The target is a DUF3168 domain-containing protein from Desulfobulbaceae, and the sequence used here may be just one domain of it. The site is a largely acidic surface formed by two helical stretches and their neighboring loops. The binder is a nanobody (VHH), numbered sequentially along its chain and not by an antibody scheme. All structures and outcomes here come from computation, and none has been measured in an experiment.

Target sequence: MNELLEAVRKALSEGMPEIRDVFIATDEQVLPAGARLPCIGIKDGTIKTRKLTCGVTEKTLQLSIIAWSPQGKDAAQVTGDPTQPGVVQMIRDIEDVLDENMLSIVGMTYAGPVEEAESRLFINKQNKTIQQKIIIFEYERER

Starting nanobody: QVQLVESGGGLVQPGRSLRLSCAASGYDISGRYSAWYRQAPGKQRELVASIGYAGGTKYADSVKGRFTISRDNGKNTVYLQMNSLKPEDTAVYYCNVKYKSYWGQGTQVTVSS

Backbone model:
């Protein structure tokens, strides 16, 4: 899991150069102090282990990728405005970076999105309204 | 099927300029990640420049101020303008679209007196 989290963090940081902060998150509901918007958090999810023949194991790893963006002029819109990307657009860009990307991890055989939650409003520590959207990615690895 | 065709490489003298082009087909580069990498003999492939969704760019320290990545969405083409070329810039240059997913065949750049 730690290798996967760091590989995903690196891929999103490099693949989305406009995003100032890409970090490992401990909680989907916590935006770290000092995080510069728009930003991306990566949180560990479930790990499912299955034994295969000849002592090989398969791991199915899920992780949450959390997009935060400031709320635009139209509070009902989550697509963003000309000055900043909305969380819906950020999730599309996250998918473009990560989908079918094995991240050069030995034994990685699958990478893809499995679930998107609806976008939500989130109030940060400075009492400002921030859009949030979460996508779940699944990775399959054989060891 | 995604295809990337690099062009514009060649042999040039130090201090001269080259412009590399990467024409994409089967993948729309508009508003998406594109990059140039290079690999010198006996070295690992390294990032030279990248351009992201909103046009944000990153450069290797060795090329900052000399190289510029850009794209023309109408031609579905990514460019690398290389100015003030040095012998250390000698390498095969590879186009990448969709973060480390699709690669061109490479174009040789040789900087020699």
């Amino acid at each position: 899991m730690n290798e996967l989290l760091e590989a995903v963090r690196k891929a999103l940081s490099e693949g989305m150069p406009e995003i100032r902060d890409v970090f490992i998150a401990t909680d989907e509901q916590v935006l770290p102090a000092g995080a510069r918007l728009p930003c991306i958090g990566i949180k560990d999810g479930t790990i499912k282990t299955r034994k295969l023949t000849c002592g090989v194991t398969e791991k199915t790893l899920q992780l949450s990728i959390i997009a935060w963006s400031p709320q635009g002029k139209d509070a009902a819109q989550v697509t963003g405005d000309p000055t900043q990307p909305g969380v819906v657009q950020m999730i599309r860009d996250i998918e473009d970076v990560l989908d079918e990307n094995m991240l050069s991890i030995v034994g990685m055989t699958y990478a893809g999105p499995v679930e998107e939650a609806e976008s939500r409003l989130f109030i940060n520590k400075q009492n400002k309204t921030i859009q949030q959207k979460i996508i779940i990615f699944e990775y399959e690895r054989e060891r | 099927q995604v295809q990337l065709v690099e062009s514009g490489g060649g042999l040039v003298q130090p201090g001269r300029s080259l412009r590399l082009s990467c024409a994409a087909s089967g993948y729309d580069i508009s508003g998406r990640y594109s990059a140039w990498y290079r690999q010198a003999p006996g070295k690992q492939r390294e990032l030279v420049a990248s351009i992201g969704y909103a046009g944000g760019t990153k450069y290797a320290d060795s090329v900052k101020g000399r190289f510029t990545i850009s794209r023309d969405n109408g031609k579905n083409t990514v460019y690398l303008q290389m100015n003030s070329l040095k012998p250390e810039d000698t390498a095969v240059y590879y186009c990448n679209v969709k973060y480390k997913s699709y690669w061109g065949q490479g174009t040789q750049v040789t900087v020699s007196s």

In the starting model, CDR1 reaches target Asp96 through Tyr27 and Arg32, and target Gly15 through Tyr33. In CDR2, the backbone from Tyr53 to Gly56 hydrogen bonds to target Glu18, while Lys58 lies across target Pro17. From CDR3, Tyr99 settles between the target's helices and Lys98 bonds to the backbone of target Asp96 and Asp99. Each round makes substitutions in the parent, the best nanobody so far, and is compared with it.

Round 1 introduces p.Tyr99Asn+p.Ser101Asn, and predicted binding is much weaker. In the parent, binder Tyr99 packs against target Ala11, Glu14, Gly15 and Val97, hydrogen bonds to Glu14, and bonds through its backbone to target Asn101. Binder Ser101 only grazes that asparagine. The variant has no reliable docked model. A short, polar side chain probably cannot cover the surface that the ring covers, although the two substitutions are not separated here.

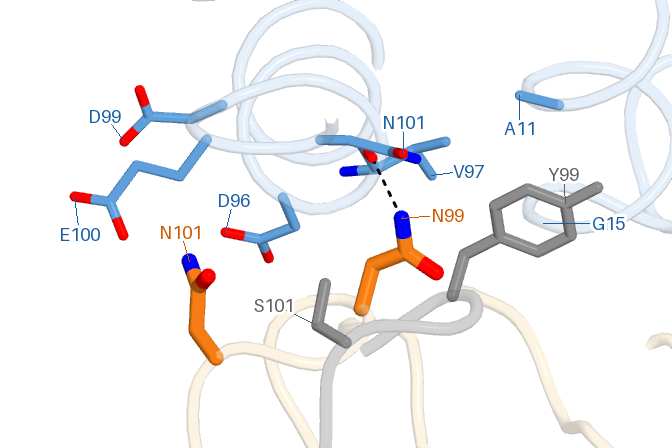
Binder p.Tyr99Asn+p.Ser101Asn near target Ala11, Gly15, Val97 and Asn101, with old side chains gray, new ones orange and target residues blue. Throughout, dashed lines are the polar contacts of just the one model drawn; the discussion ignores those that don't recur across predictions.

In round 2, p.Gly52Asp+p.Gly56Ala is strongly disfavored by the calculation. The parent's Gly52 sits just at the edge of target Pro17 and Glu18, and its Gly56 makes a backbone hydrogen bond to Glu18. The variant cannot be placed with confidence. An aspartate at 52 would bring negative charge close to the target glutamate, a plausible source of repulsion, and losing either glycine could also reshape the loop.

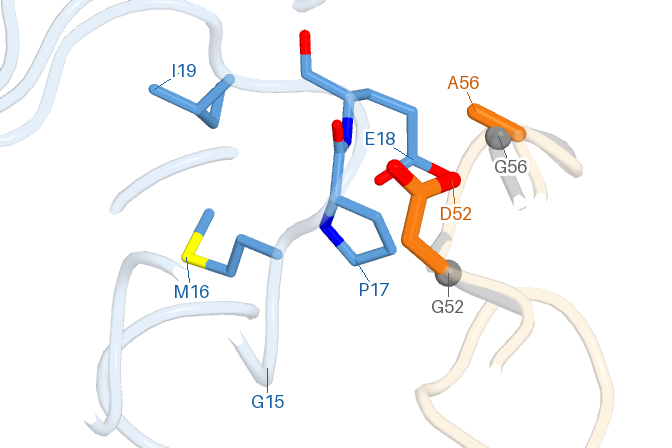
Binder p.Gly52Asp+p.Gly56Ala, laid onto the parent's pose beside target Gly15, Pro17 and Glu18.

Round 3 tests p.Tyr99Phe+p.Ser101Asn, which ranks worse. Phenylalanine retains the ring of binder Tyr99 but lacks the hydroxyl that can hydrogen bond to target Glu14, and again no dependable pose emerges. The drop is smaller than in round 1, which shares p.Ser101Asn, suggesting that the ring is worth something by itself. The remaining loss could come from the hydroxyl or from position 101.

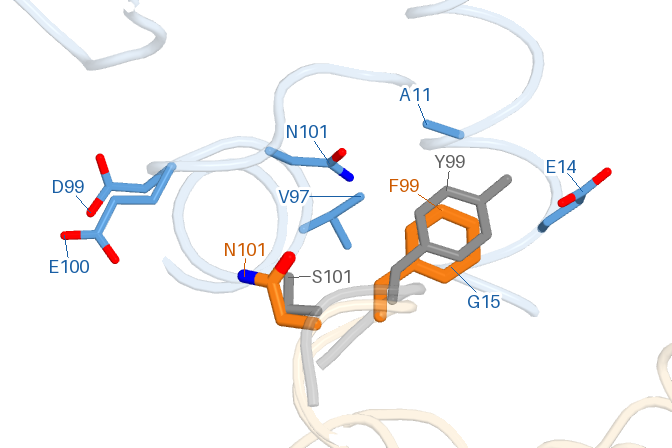
Binder p.Tyr99Phe+p.Ser101Asn among target Ala11, Glu14, Gly15, Val97 and Asn101.

With p.Gly52Tyr+p.Lys58Asp in round 4, the nanobody is predicted to bind far more weakly. The parent's Lys58 hydrogen bonds to the backbone of target Ser13 and rests on Pro17. Aspartate is shorter and cannot donate a hydrogen bond to a backbone carbonyl, while tyrosine at 52 adds a large ring close to the target loop. Either could explain why the variant finds no convincing placement. The starting design is still the parent.

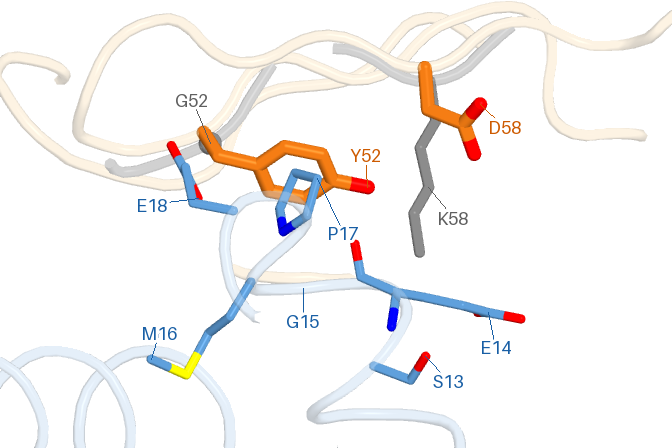
Binder p.Gly52Tyr+p.Lys58Asp, superimposed on the parent's pose near target Ser13, Pro17 and Glu18.

Round 5 brings p.Arg32Ser+p.Gly52Ser, and predicted binding is essentially unchanged. Binder Ser32 hydrogen bonds to target Asp96, where the arginine packed, and Ser52 gains a hydrogen bond to target Glu18. Binder Tyr33 adds a backbone bond to Asp96, and Tyr53 now touches target Arg92. In exchange, binder Tyr27 lets go of Asp96, and Tyr53 and Ala54 lose their backbone bonds to Glu18. Gains and losses appear to cancel, so the parent stays. Position 52 can evidently take a small, neutral side chain, at least in this pairing.

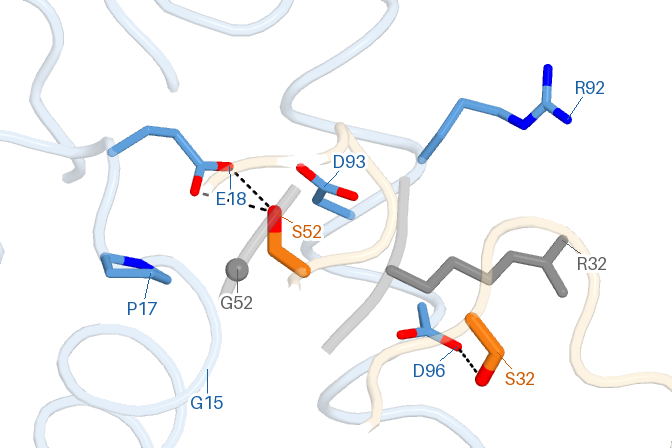
Binder p.Arg32Ser+p.Gly52Ser with target Pro17, Glu18, Arg92 and Asp96.

In round 6, p.Tyr53His+p.Gly56Ser is predicted to strengthen binding. Binder Tyr53 packed on target Gln89 and Asp93, with a backbone bond to Glu18. His53 instead lies against Asp93 and Asp96 and hydrogen bonds to the latter, a reasonable role for a polar ring among carboxylates. Binder Ser56 trades the glycine's backbone bond for packing on target Pro17 and Glu18. Binder Ala54 loses its hold on Glu18, and Tyr99 its backbone bond to target Asn101. The new side-chain contacts seem to outweigh these losses, though neither substitution can be credited alone. Both pass into the new parent.

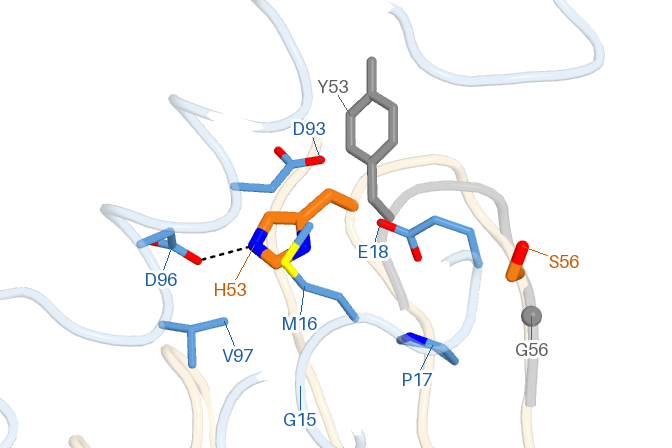
Binder p.Tyr53His+p.Gly56Ser facing target Pro17, Glu18, Asp93 and Asp96.

Round 7 makes p.Tyr27Leu+p.Arg32Asn, and the variant ranks much worse. Both parent residues engage target Asp96, Tyr27 by a hydrogen bond and Arg32 by packing. Leucine has no side-chain donor, and asparagine gives up the arginine's reach and charge. No trustworthy pose results. Round 5 tolerated losing both the arginine and the Tyr27 bond, but there serine supplied a replacement bond, which this pair may fail to do.

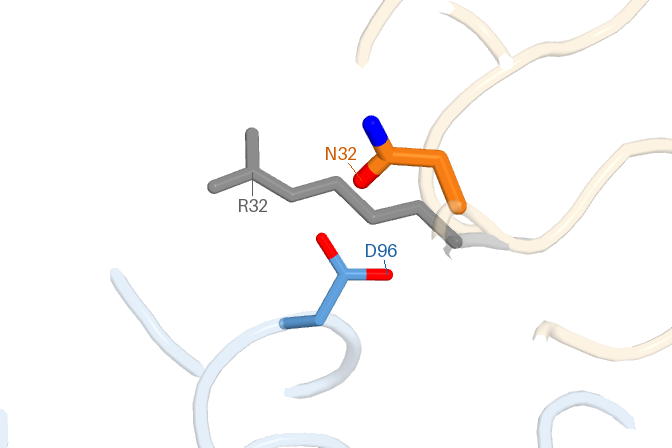
Binder p.Arg32Asn next to target Asp96.

For p.Ala54Val+p.Tyr99His in round 8, predicted binding is far weaker. Binder Ala54 hardly contacts target Glu18 in this parent, whereas Tyr99 still covers Ala11, Glu14, Gly15 and Val97. The variant's position on the target is unresolved. Histidine is smaller and more polar than tyrosine and may neither fill that patch nor reach Glu14, although the branched valine could also disturb CDR2.

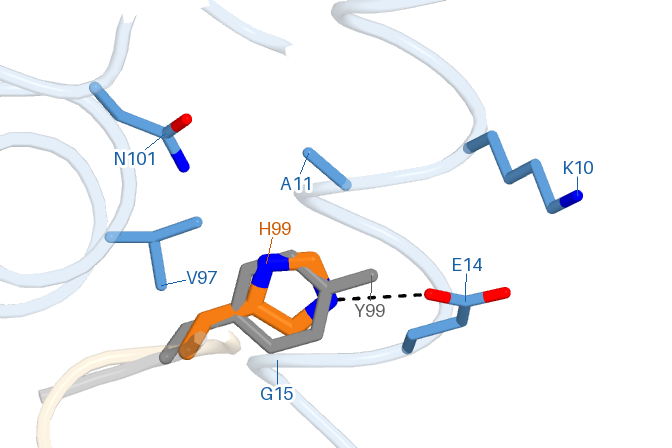
Binder p.Tyr99His near target Ala11, Glu14, Gly15 and Val97.

Round 9 applies p.Ala54Met alone, and it is favored by the calculation. Where alanine only brushed target Glu18, binder Met54 extends to Gln84 and Pro85 in another target loop. Binder Tyr99 also recovers its backbone bond to target Asn101. The gain belongs to this single substitution, most likely because a long, flexible, nonpolar side chain can settle on a proline ring that alanine cannot reach. Met54 is carried forward.

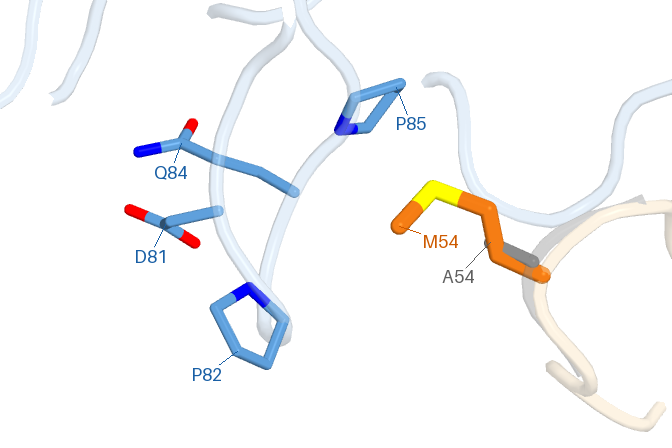
Binder p.Ala54Met beside target Asp81, Pro82, Gln84 and Pro85.

In round 10, p.Tyr27Ile+p.Tyr33Arg is predicted to weaken binding greatly. Isoleucine cannot reproduce the hydrogen bond from binder Tyr27 to target Asp96, and arginine replaces the flat ring that Tyr33 lays on target Gly15. No credible complex is obtained, and the loss cannot be assigned to one position. Adding positive charge is apparently not enough, even against an acidic site.

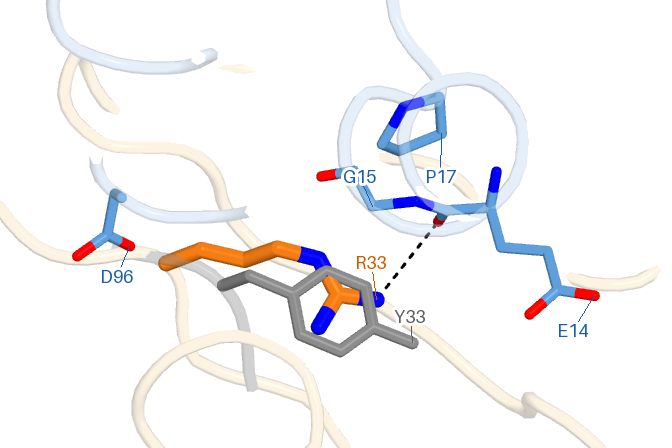
Binder p.Tyr33Arg with target Glu14, Gly15, Pro17 and Asp96.

Round 11 introduces p.His53Arg+p.Gly55Asp, which is predicted to bind more tightly. Binder Arg53 gives up the histidine's bond to target Asp96, but forms a salt bridge with Asp93, packs on Glu18 and Gln89, and restores the backbone bond to Glu18. Position 55 has no persistent target contact as either glycine or aspartate. Binder Met54 extends its packing to target Thr83, while Tyr27 loses its bond to Asp96 and Lys98 its bonds to the target backbone. A long, positive side chain between acidic residues is the likelier source of the gain, but an effect of Asp55 on loop shape is not excluded. The variant becomes the parent.

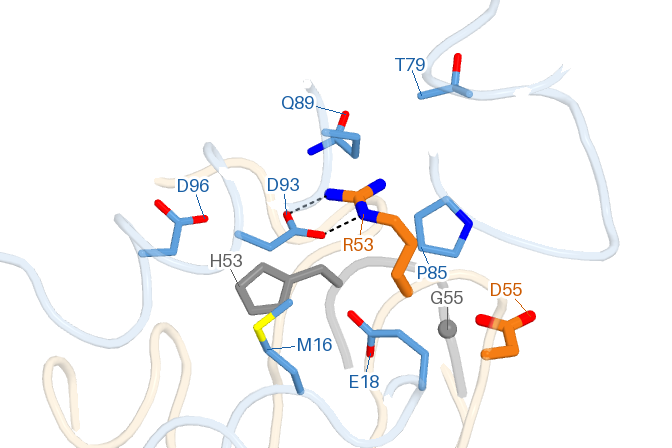
Binder p.His53Arg+p.Gly55Asp near target Glu18, Pro85, Gln89, Asp93 and Asp96.

Round 12 tests p.Tyr99Gly, and the calculation disfavors it heavily. Glycine removes the side chain that packs on target Ala11, Glu14, Gly15 and Val97 and bonds to Glu14, and it may loosen CDR3 as well. The nanobody no longer docks in a well-defined way. This substitution isolates binder position 99 and supports the reading that losing its tyrosine also hurt in rounds 1, 3 and 8.

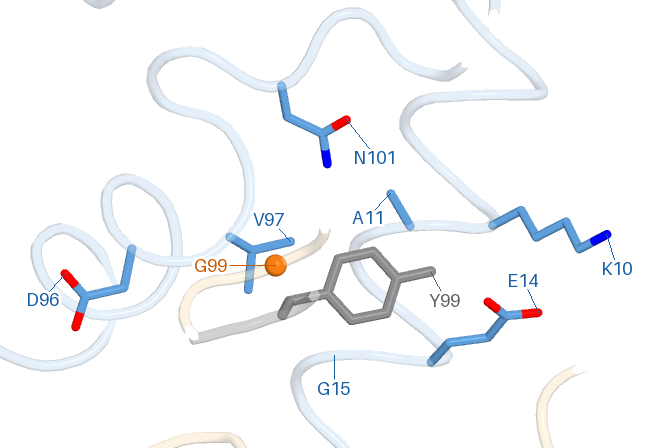
Binder p.Tyr99Gly opposite target Ala11, Glu14, Gly15 and Val97.

With p.Lys58Arg+p.Lys100Leu in round 13, the design ranks about level with the parent. Binder Arg58 keeps the lysine's contacts with target Ser13 and Pro17 and adds hydrogen bonds to the backbone of Pro17 and Ile19. Binder Lys100 only skimmed target Glu14, and Leu100 has no lasting contact. Elsewhere, binder Tyr27 regains its bond to target Asp96, Lys98 bonds to the backbone of Asp99, and Met54 touches Glu18. The contacts do not explain why these additions bring no benefit. The parent is retained.

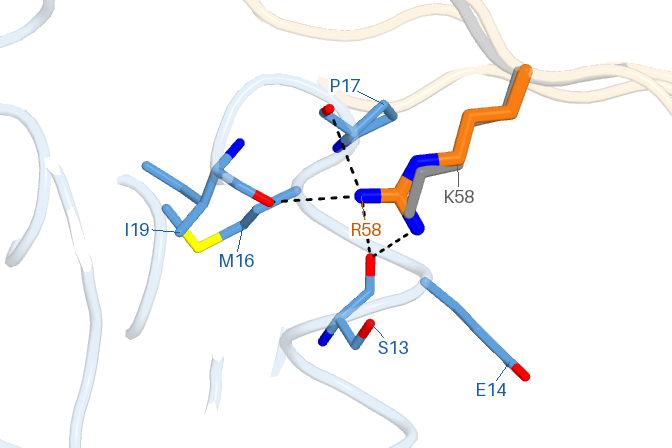
Binder p.Lys58Arg alongside target Ser13, Pro17 and Ile19.

Round 14 makes p.Tyr33His, and predicted binding is much weaker. In this parent, binder Tyr33 spans target Gly15 and Pro17, but histidine reaches only Gly15. Binder Tyr27, Arg32 and Lys98 all pick up contacts with target Asp96 without making up the loss. Glycine leaves the target backbone exposed and proline offers a nonpolar face, so a broad aromatic ring probably suits this spot better than a smaller, polar one.

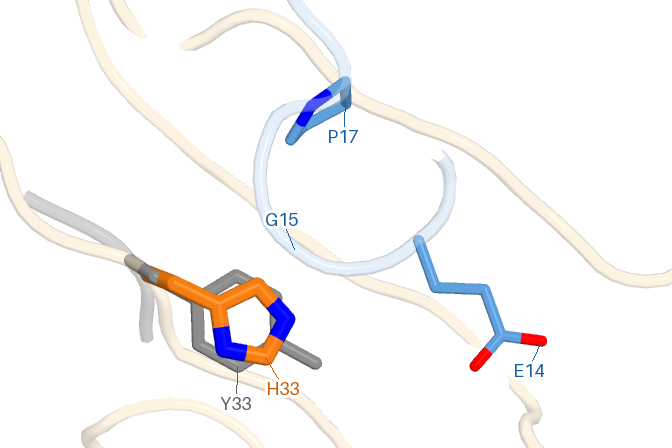
Binder p.Tyr33His over target Glu14, Gly15 and Pro17.

In round 15, p.Tyr33Ala ranks far worse. Binder Ala33 likewise touches target Gly15 but not Pro17. The nanobody seems to shift: its Tyr37, Leu47 and Ser50 now meet target Glu14, while its Tyr99 loses both the hydrogen bond to Glu14 and the packing on Gly15. The ring at 33 may therefore help hold Tyr99 in place as well as covering the proline.

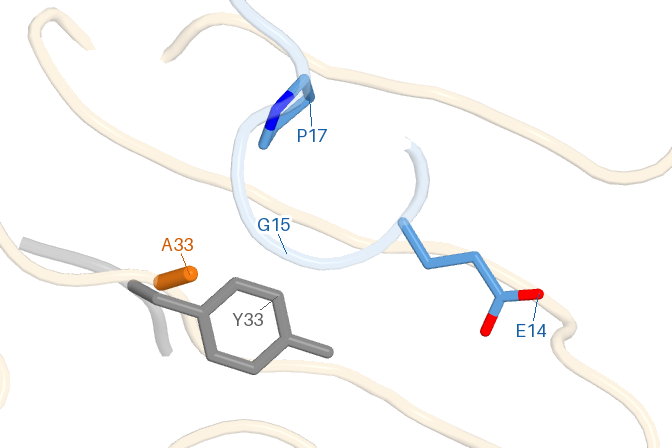
Binder p.Tyr33Ala facing target Glu14, Gly15 and Pro17.

The best design overall is the one made in round 11, which differs from the start by p.Tyr53Arg+p.Ala54Met+p.Gly55Asp+p.Gly56Ser, all in CDR2. Its predicted binding is much stronger than that of the starting nanobody, and its interface is modelled with moderate confidence. In that model, binder Arg32 forms a salt bridge with target Asp96, Lys98 packs against the same aspartate, and Met54 lies along the target loop from Pro82 to Pro85.

Best design: QVQLVESGGGLVQPGRSLRLSCAASGYDISGRYSAWYRQAPGKQRELVASIGRMDSTKYADSVKGRFTISRDNGKNTVYLQMNSLKPEDTAVYYCNVKYKSYWGQGTQVTVSS

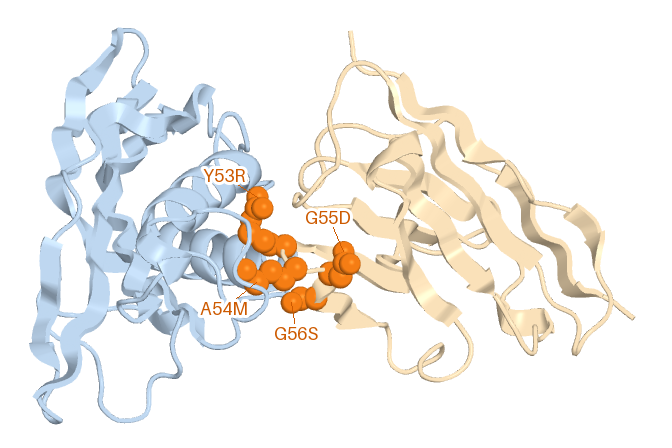
The whole final complex, with the target pale blue, the binder pale orange and the side chains that differ from the start as orange spheres.

Against this target, the predictions favor a binder anchored by tyrosines at 33 and 99. Tyr33 covers target Gly15 and Pro17, while Tyr99 packs on Ala11, Gly15 and Val97 and hydrogen bonds to Glu14. Every variant that replaces either ranks worse, even with another aromatic ring. Around these anchors, the calculation favors a long, flexible, nonpolar residue at binder position 54 to reach the target's Pro85 loop. With less certainty, since they are tested in pairs, it favors arginine at 53 for target Asp93 and serine at 56 against Pro17 and Glu18. Binder position 58 appears to suit lysine or arginine, which can reach the backbone of target Ser13, and position 32 suits arginine or possibly serine as a partner for Asp96. Asp55 is accepted where it makes no steady contact. The changes to avoid, on these predictions, are replacing either anchor and, judging from paired substitutions only, putting bulk or negative charge at 52, an acid at 58, or an aliphatic residue at 27.